Substitutions in a nanobody directed at a DUF1259 domain-containing protein

The target is a DUF1259 domain-containing protein from the PVC group of bacteria.

Target sequence: MMNKLKYLICLAIGIFGFSNLYSNSQLSKDKYESLTRLKGTYNEKEKVFKAIFPRNDIKISVDNTQLDPFMGLTSWSAFTSVGENKFMVMGDFVLFQDEVNPVMTVFLNRNIDVTALHNHFFYDTPKVYFMHIEGEGSLAHLAGGVKKALDVVKDIRIKNSYPSKNFGGVHISSQNSIDISSLEKIFDTKGLSKDGMAKFVLEDQ

Starting nanobody, numbered sequentially and not by an antibody scheme: QVQLVESGGGLVQAGGSLRLSCAASGSISNAINVGWYRQAPGKQRELVAAIQKGDFTMYADSVKGRFTLSRDNAKNTVYLQMNSLKPEDTAVYYCNVVLRLVYWGQGTQVTVSS

In silico complex, binder last:
Amino acid sequence: MMNKLKYLICLAIGIFGFSNLYSNSQLSKDKYESLTRLKGTYNEKEKVFKAIFPRNDIKISVDNTQLDPFMGLTSWSAFTSVGENKFMVMGDFVLFQDEVNPVMTVFLNRNIDVTALHNHFFYDTPKVYFMHIEGEGSLAHLAGGVKKALDVVKDIRIKNSYPSKNFGGVHISSQNSIDISSLEKIFDTKGLSKDGMAKFVLEDQ
Amino acid sequence: QVQLVESGGGLVQAGGSLRLSCAASGSISNAINVGWYRQAPGKQRELVAAIQKGDFTMYADSVKGRFTLSRDNAKNTVYLQMNSLKPEDTAVYYCNVVLRLVYWGQGTQVTVSS
Repeated sequence: MMNKLKYLICLAIGIFGFSNLYSNSQLSKDKYESLTRLKGTYNEKEKVFKAIFPRNDIKISVDNTQLDPFMGLTSWSAFTSVGENKFMVMGDFVLFQDEVNPVMTVFLNRNIDVTALHNHFFYDTPKVYFMHIEGEGSLAHLAGGVKKALDVVKDIRIKNSYPSKNFGGVHISSQNSIDISSLEKIFDTKGLSKDGMAKFVLEDQ
Repeated sequence: QVQLVESGGGLVQAGGSLRLSCAASGSISNAINVGWYRQAPGKQRELVAAIQKGDFTMYADSVKGRFTLSRDNAKNTVYLQMNSLKPEDTAVYYCNVVLRLVYWGQGTQVTVSS
């Protein structure tokens, strides 16, 4: 009878010791990779998990110099805890022109902010865009947004192996039913009609 | 126009260390990427290490744990600390800085004797 009580006390102490070990390393490389389903690295000092996604699917040149993906053509996302079950994501996504609108839609539909969208290079071919994101939420929600954006890029490149200059818009016929006279009445000014479009110049009164 | 000047190359015995420096003639604080490449005789130029904007550092598998890439934006300088050097590290090492255009240095020779 005394031997069973000794084992229970030793087991409880062992469990308590193991809990202390794991609580300080709860947010580690392995934990983040398991929860996000992303491969990455963990900076213990900064408490940041970072995943990278090199663009080695399309050859890019800048002023006739071919770029290696590790010359700034690597998308990334970084995750950190900002509270109990509350995380922040930051990221930078390297996108081609026909990926911009689909990827922006993914982030905005998930309440992940697009904080910048810009070009960087002179004379890049094809044109490269950099989309910056920030968000707060559960780790699963944020990582799900990142993963969906990457899947959208992959799907676009499978369907169209070289980037289009089209932002995904439908060809707009120059033959349409735009009634410029009705618009001129609304704007109280004369408009110009060309190629199925109407233009109005409005002065601030 | 940015010019890059490498220094710190030379002859070293296996197991030794070298520190390469790359001084830029202009600001590198807005560079989206800085790094080092190398080219051995008869081989293609290969990545050694790079820092992408957003504090992301990449190393070739062959140099991980031995080489450390750093930069000092105030001095417009990129550094490569090379420890535990091996004969297979023998190459010309090129500084690479990516701004609106891509810039390369002229290269510095590193020779590791067995």

All structures and binding changes described here are computed predictions, not laboratory measurements.

1. Modeling suggests that, upon Asn33→Ala, Gly54→His and Arg100→Lys, the binder gains affinity for the target. In CDR1, Ala33 still rests on target Met71 but gives up asparagine's hydrogen bond to the Phe70 backbone. In CDR2, His54 reaches target Trp76, adding side-chain packing that glycine cannot supply, while the backbone bond to Lys50 is lost. In CDR3, Lys100 keeps its backbone pairing with target Phe122 but lacks arginine's bonds to His120. No swap can be credited alone, and all three enter the working design.

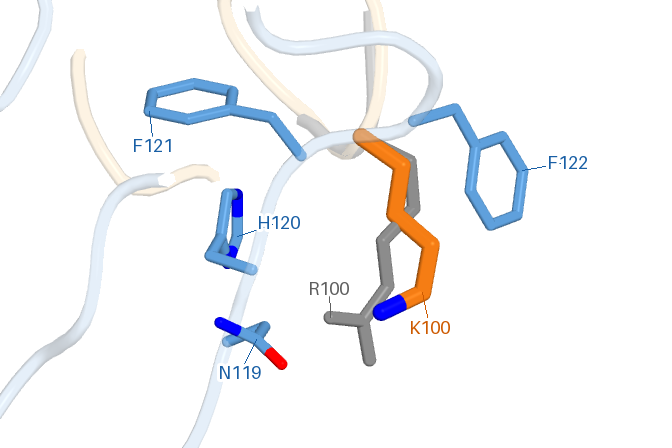
Arg100→Lys beside target His120, Phe121 and Phe122, with the old side chain gray, the new one orange and target residues blue. Throughout, dashed lines are the polar contacts of just the one model drawn; the text counts only contacts that most of the models share.

2. When Phe56→Ile and Val102→Pro are applied, contact with the target is expected to strengthen. Ile56, in CDR2, stays against the target's strand residues Lys50 and Trp76 but leaves Ile52. Pro102, in CDR3, covers the same target loop residues as valine: Val62, Thr65 and Leu67. Binder Gln52 now hydrogen-bonds along the target backbone from Gly72 to Thr74. Proline may stiffen CDR3, though its share of the gain is not isolated. Both swaps are carried forward.

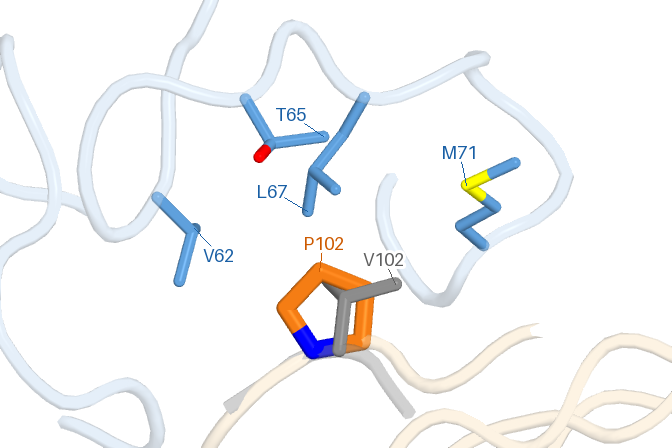
Val102→Pro with target Val62, Thr65, Leu67 and Met71.

3. With Pro102→Phe, the modeled association of the binder with the target seems to deteriorate. The aromatic ring retains target Thr65 and Leu67 but loses Val62, and binder Lys100 no longer lies against target His120. This stretch of the target probably suits a compact side chain, such as proline or the earlier valine, better than a large ring. The working design keeps Pro102.

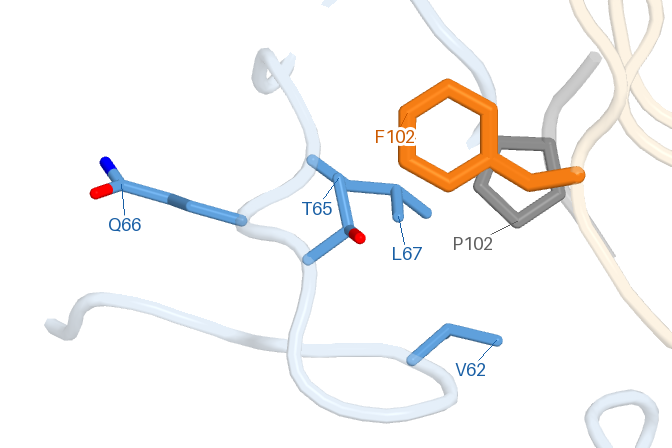
Pro102→Phe with target Val62, Thr65, Gln66 and Leu67.

4. Upon Leu101→Val, the binder is predicted to retain about the same affinity. The shorter CDR3 side chain stays on target Asp63 and exchanges Phe122 for Val62, while binder Val98 loses touch with target Phe121. One nonpolar contact may roughly compensate for another at this position between two target loops. Leu101 stays.

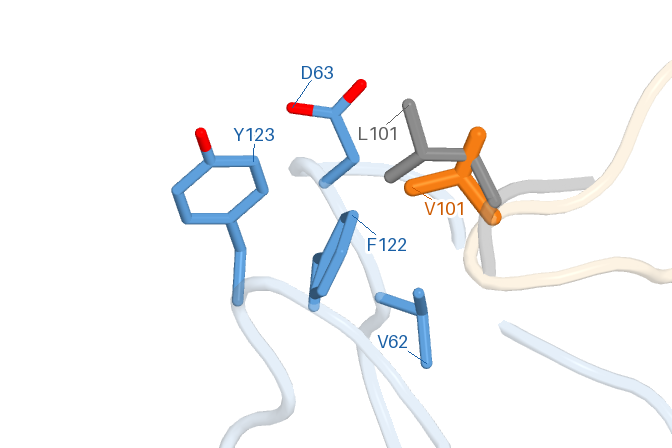
Leu101→Val with target Val62, Asp63, Phe122 and Tyr123.

5. When Ile32→Val and His54→Leu are applied, modeled contact with the target weakens. Ile32, in CDR1, spans target Gly72, His120, Phe121 and Phe130, whereas valine, one carbon smaller, reaches only His120 and Phe121. Leu54 still meets target Trp76 but lacks the backbone bond to Lys50 that His54 makes in the working design. This step alone cannot say which loss matters, and neither swap is kept.

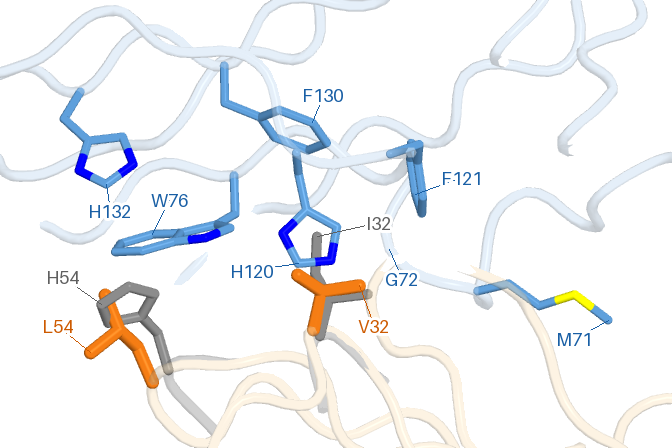
Ile32→Val and His54→Leu with target Gly72, Trp76, His120, Phe121 and Phe130.

6. With Ile32→Tyr, Gln52→Tyr and Ile56→Leu, the predicted association deteriorates sharply. The model cannot place the binder on the target with any certainty, so the new contacts are unknown. Tyrosine may be too bulky for the space Ile32 fills, or unable to reproduce the bonds from CDR2's Gln52 to the target backbone. The working design is unchanged.

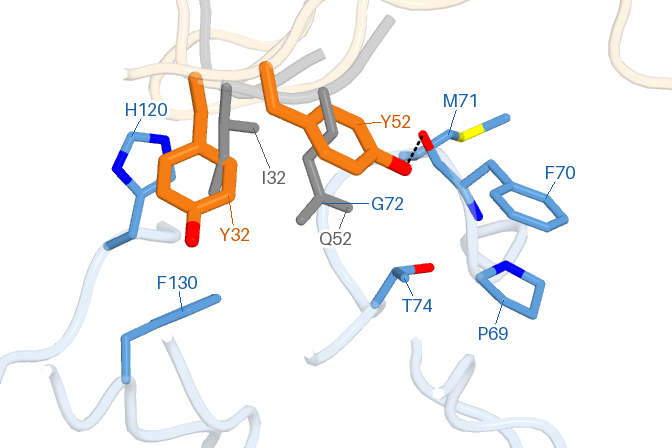
Gln52→Tyr and Ile32→Tyr with target Phe70, Gly72, Thr74, His120 and Phe130.

7. Modeling suggests that, upon Ile56→Glu and Leu99→Ala, the binder loses affinity. Glu56 only grazes target Thr41, Asn43 and Lys50, and the packing on Trp76 disappears. Although Lys50 offers an opposite charge, no salt bridge forms. In CDR3, Ala99 preserves the backbone bond to target His120, but neighboring Val98 comes away from Phe121. Lost nonpolar coverage at position 56 is a plausible cause, without excluding a cost at 99. Both swaps are dropped.

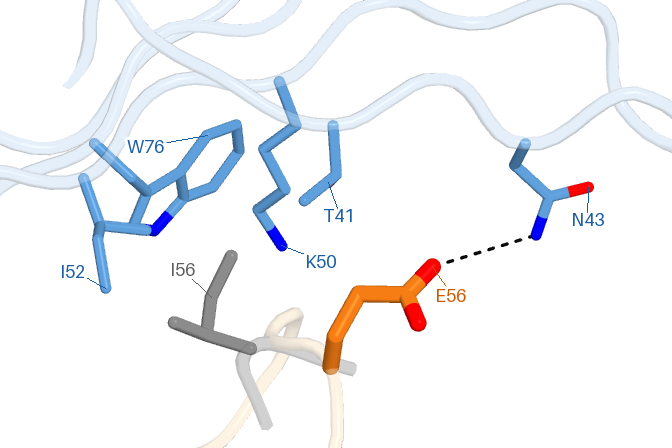
Ile56→Glu with target Thr41, Asn43, Lys50, Ile52 and Trp76.

8. When Gln52→Arg, Asp55→Lys and Leu101→Tyr are applied, contact with the target is expected to weaken greatly. New polar links do appear: Lys55 in CDR2 forms a salt bridge with target Glu46, and Tyr101 hydrogen-bonds to target Asp63. However, Tyr101 leaves Phe122 for Tyr123, and Arg52 bonds to the backbone of Phe70 and Thr74 while abandoning Gly72 and Leu73. The added links apparently do not repay the disturbance, and the set is not adopted.

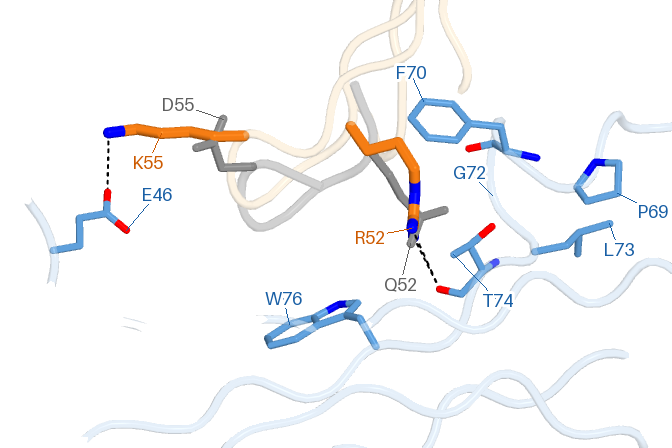
Gln52→Arg and Asp55→Lys with target Glu46, Phe70, Gly72, Leu73 and Thr74.

9. With Met58→Glu, Lys100→Leu and Leu101→Tyr, the association seems to deteriorate in the model. Glu58, in CDR2, loses target Ile52 and sets a charge beside the nonpolar ring of Phe70. Leu100 keeps the backbone pairing with target Phe122 but not the bond that Lys100 makes to the His120 backbone in the working design. Tyr101 again moves from Phe122 to Tyr123. Any of these could contribute, and none is carried forward.

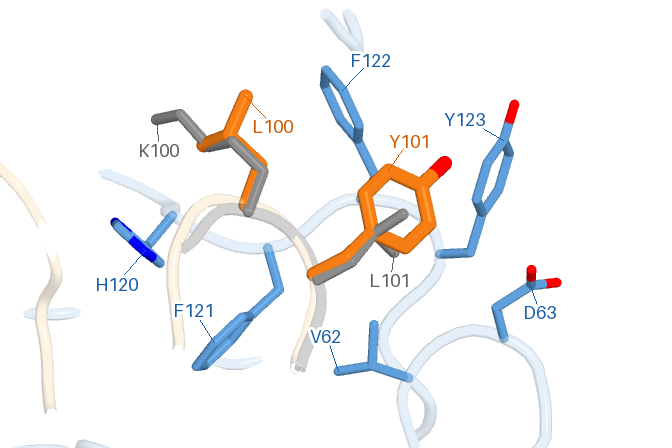
Lys100→Leu and Leu101→Tyr with target Asp63, His120, Phe122 and Tyr123.

10. Upon Met58→Tyr, the binder is predicted to gain affinity. Tyr58 gives up target Ile52 but keeps Phe70, pairing one aromatic side chain with another. Around it, binder Ala50 now meets target Phe70, and framework Leu47 shifts from Phe70 to Asp68 and Met71. A better seating of this target loop probably outweighs the loss of Lys100's contacts with target His120. Tyr58 joins the working design.

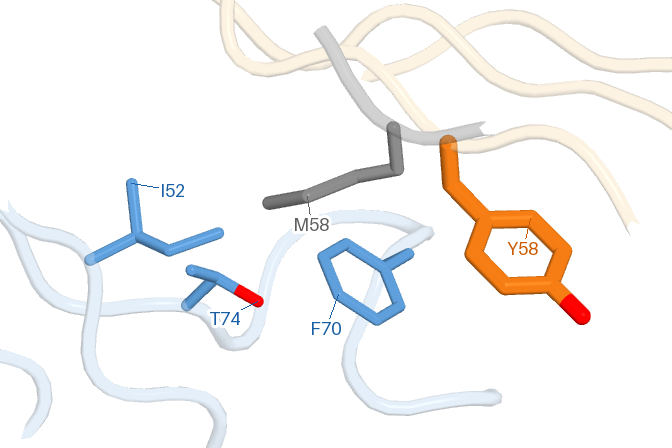
Met58→Tyr with target Ile52, Phe70 and Thr74.

11. When Asn96→Asp and Leu99→Gln are applied, predicted contact with the target weakens severely. Neither new CDR3 residue holds a stable contact. Asn96 had rested on target Met71 and Leu99 had made a backbone bond to His120; framework Tyr37 also loses Met71. A negative charge beside that nonpolar methionine may be costly, but the two swaps are not separated. Both are discarded.

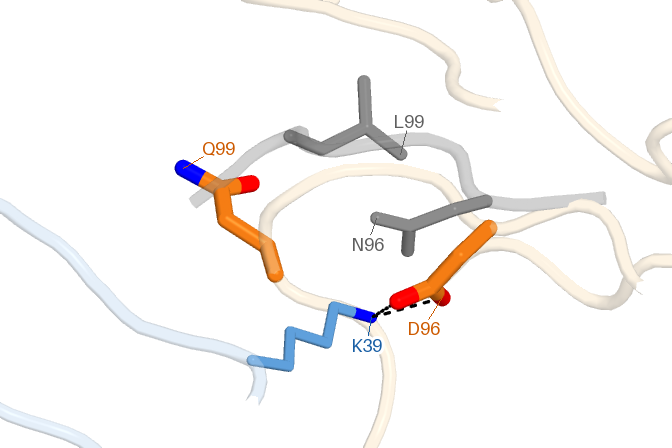
Leu99→Gln and Asn96→Asp near target Lys39, with the previous binder overlaid on the new pose.

12. With Gln52→Tyr, Ile56→Ala and Leu99→Phe, the modeled association deteriorates markedly. Tyr52 lies on target Phe70 and Thr74 without any of glutamine's hydrogen bonds. Ile56 by now covers target Lys50, Ile52, Phe70, Thr74 and Trp76, whereas alanine merely brushes Lys50. Phe99 retains the backbone bond to target His120. Losing both polar anchoring and nonpolar coverage in CDR2 is the likeliest explanation. The working design stands.

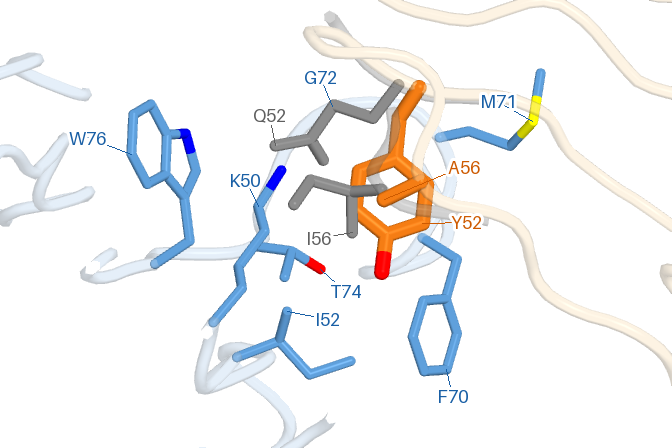
Gln52→Tyr and Ile56→Ala with target Lys50, Ile52, Phe70, Thr74 and Trp76.

13. Modeling suggests that, upon Gln52→Glu alone, the binder loses affinity. Glutamate has nearly the same shape and still hydrogen-bonds to target Thr74, but the bonds to the backbone of Gly72, Leu73 and Thr74 vanish. Unlike an amide, a carboxylate cannot donate hydrogen bonds to backbone carbonyls, and it is costly to bury. This suggests that the site needs glutamine's chemistry as well as its size. Gln52 is retained.

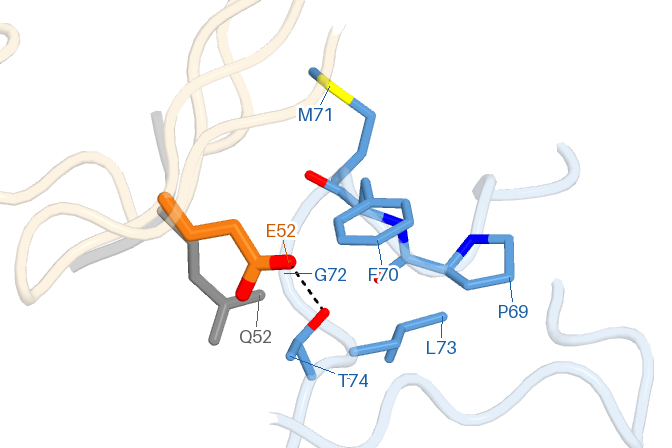
Gln52→Glu with target Phe70, Gly72, Leu73 and Thr74.

14. When Asn30→Tyr and Pro102→Trp are applied, contact with the target is expected to weaken. Position 30, in CDR1, only skims target His120 with either residue. Trp102 adds a hydrogen bond to the target's Val62 backbone but loses Leu67. Like phenylalanine in step 3, it covers only part of the patch that proline spans, which makes it the more likely cause. Neither swap is kept.

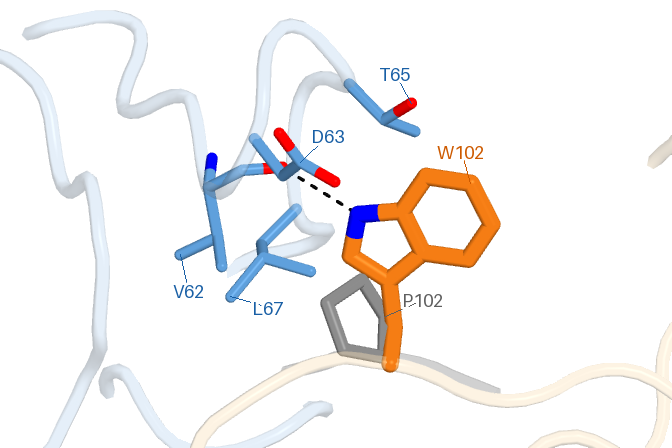
Pro102→Trp with target Val62, Asp63, Thr65 and Leu67.

15. With Gly35→Pro, the predicted association seems to deteriorate. Glycine, at the end of CDR1, hardly reaches target Met71, while proline presses on both Phe70 and Met71. In exchange, framework Tyr37 and Leu47 lose target Met71, and Leu47 moves from Asp68 back to Phe70. The ring may displace the target loop or strain the binder's own backbone. Gly35 remains.

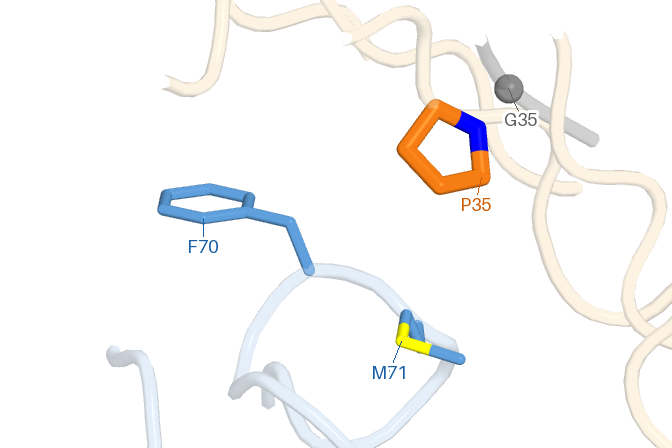
Gly35→Pro with target Phe70 and Met71.

16. Upon Ile32→Leu and Val34→Tyr, the binder is predicted to retain its affinity. Leu32 reaches the same target residues as isoleucine, including Gly72 and Phe130, which valine missed. Position 34, also in CDR1, stays at the margin of target Met71 despite its larger side chain. Size and nonpolar character seem to matter more than branching at 32. With no clear gain, the working design is left as it is.

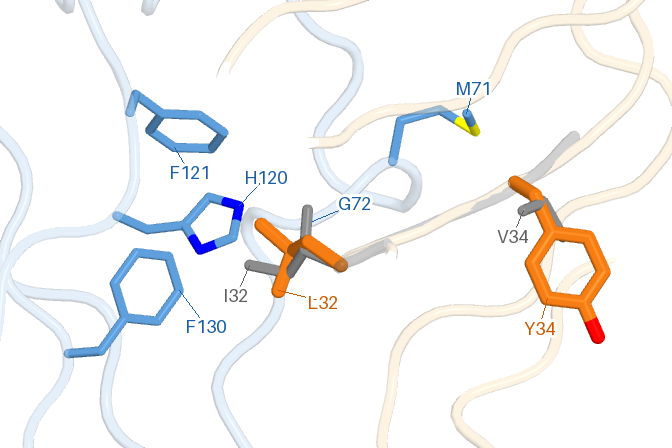
Ile32→Leu and Val34→Tyr with target Met71, Gly72, His120, Phe121 and Phe130.

17. When His54→Leu is applied alone, modeled contact with the target persists essentially unchanged. Leucine lies on target Trp76 and this time preserves the backbone bond to Lys50, so histidine's ring appears dispensable. That points to Ile32→Val as the main liability in step 5, although the working design has since acquired Tyr58. His54 stays.

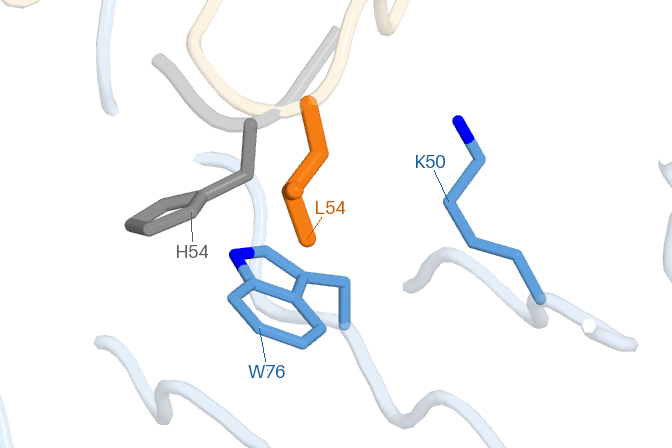
His54→Leu with target Lys50 and Trp76.

18. With Ala33→Gly, Val98→Glu and Leu101→Ile, the association seems to deteriorate in the model. Gly33 all but loses target Met71. Glu98 keeps Met71 and gains a backbone bond to His120, but gives up valine's contacts with Leu67 and Phe121. Ile101 trades target Phe122 for Tyr123, and framework Tyr37 loses its hydrogen bond to target Asp68. A charge in the nonpolar surroundings of position 98 is a reasonable suspect, though it is not tested alone. The swaps are dropped.

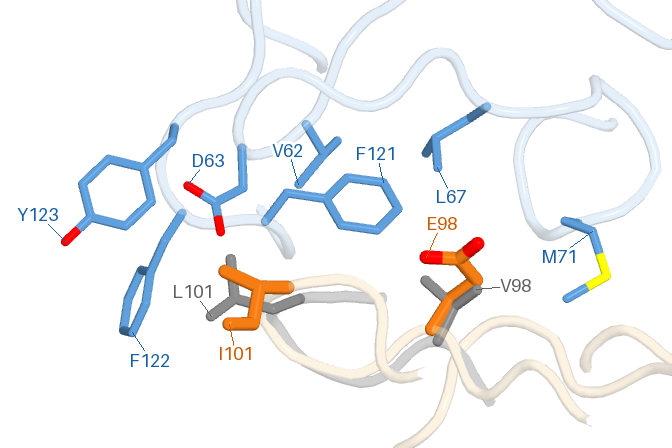
Leu101→Ile and Val98→Glu with target Asp63, Leu67, Met71, Phe121, Phe122 and Tyr123.

The best design overall is the working design from step 10, carrying Asn33→Ala, Gly54→His, Phe56→Ile, Met58→Tyr, Arg100→Lys and Val102→Pro. It is predicted to bind far better than the starting nanobody, and its interface is modeled with confidence.

Final sequence: QVQLVESGGGLVQAGGSLRLSCAASGSISNAIAVGWYRQAPGKQRELVAAIQKHDITYYADSVKGRFTLSRDNAKNTVYLQMNSLKPEDTAVYYCNVVLKLPYWGQGTQVTVSS

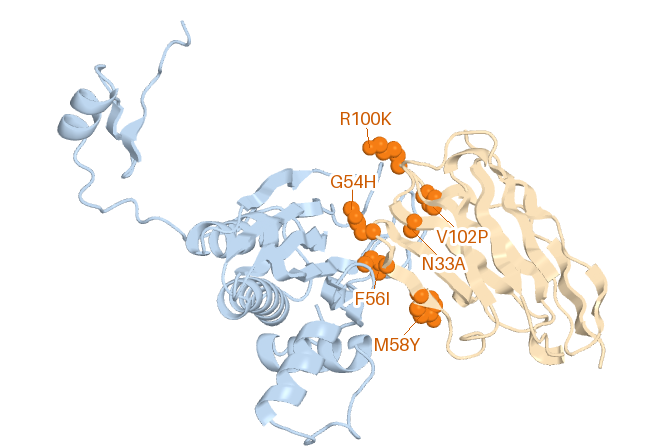
The final complex, with the target pale blue, the binder pale orange and side chains that differ from the start shown as orange spheres.

The predictions favor a binder that surrounds the target's Phe70 and Met71 with uncharged, mostly nonpolar side chains. Tyr58 and Ala50 meet Phe70, with tyrosine preferred over methionine at 58. Ala33, Asn96, Val98 and framework Tyr37 and Leu47 enclose Met71, and Tyr37 also hydrogen-bonds to target Asp68. Beside this cluster, the target backbone from Gly72 to Thr74 favors a neutral amide partner, supplied by binder Gln52.

On the target's strands, the predictions favor a substantial nonpolar residue such as isoleucine at binder position 56, with histidine or leucine at 54 against Trp76. Isoleucine or leucine at binder position 32 reaches from target Gly72 to Phe121 and Phe130. In CDR3, positions 99 and 100 bond to target His120 and Phe122 through their backbones, 101 accepts leucine or valine, and 102 favors a compact residue such as proline against target Val62, Thr65 and Leu67.

The predictions disfavor large aromatics at 102, proline at 35 and glutamate at 52. On weaker evidence from combined swaps, they also disfavor tyrosine or arginine at 52, valine or tyrosine at 32, alanine at 56, tyrosine at 101, and acidic residues at 56, 58, 96 or 98.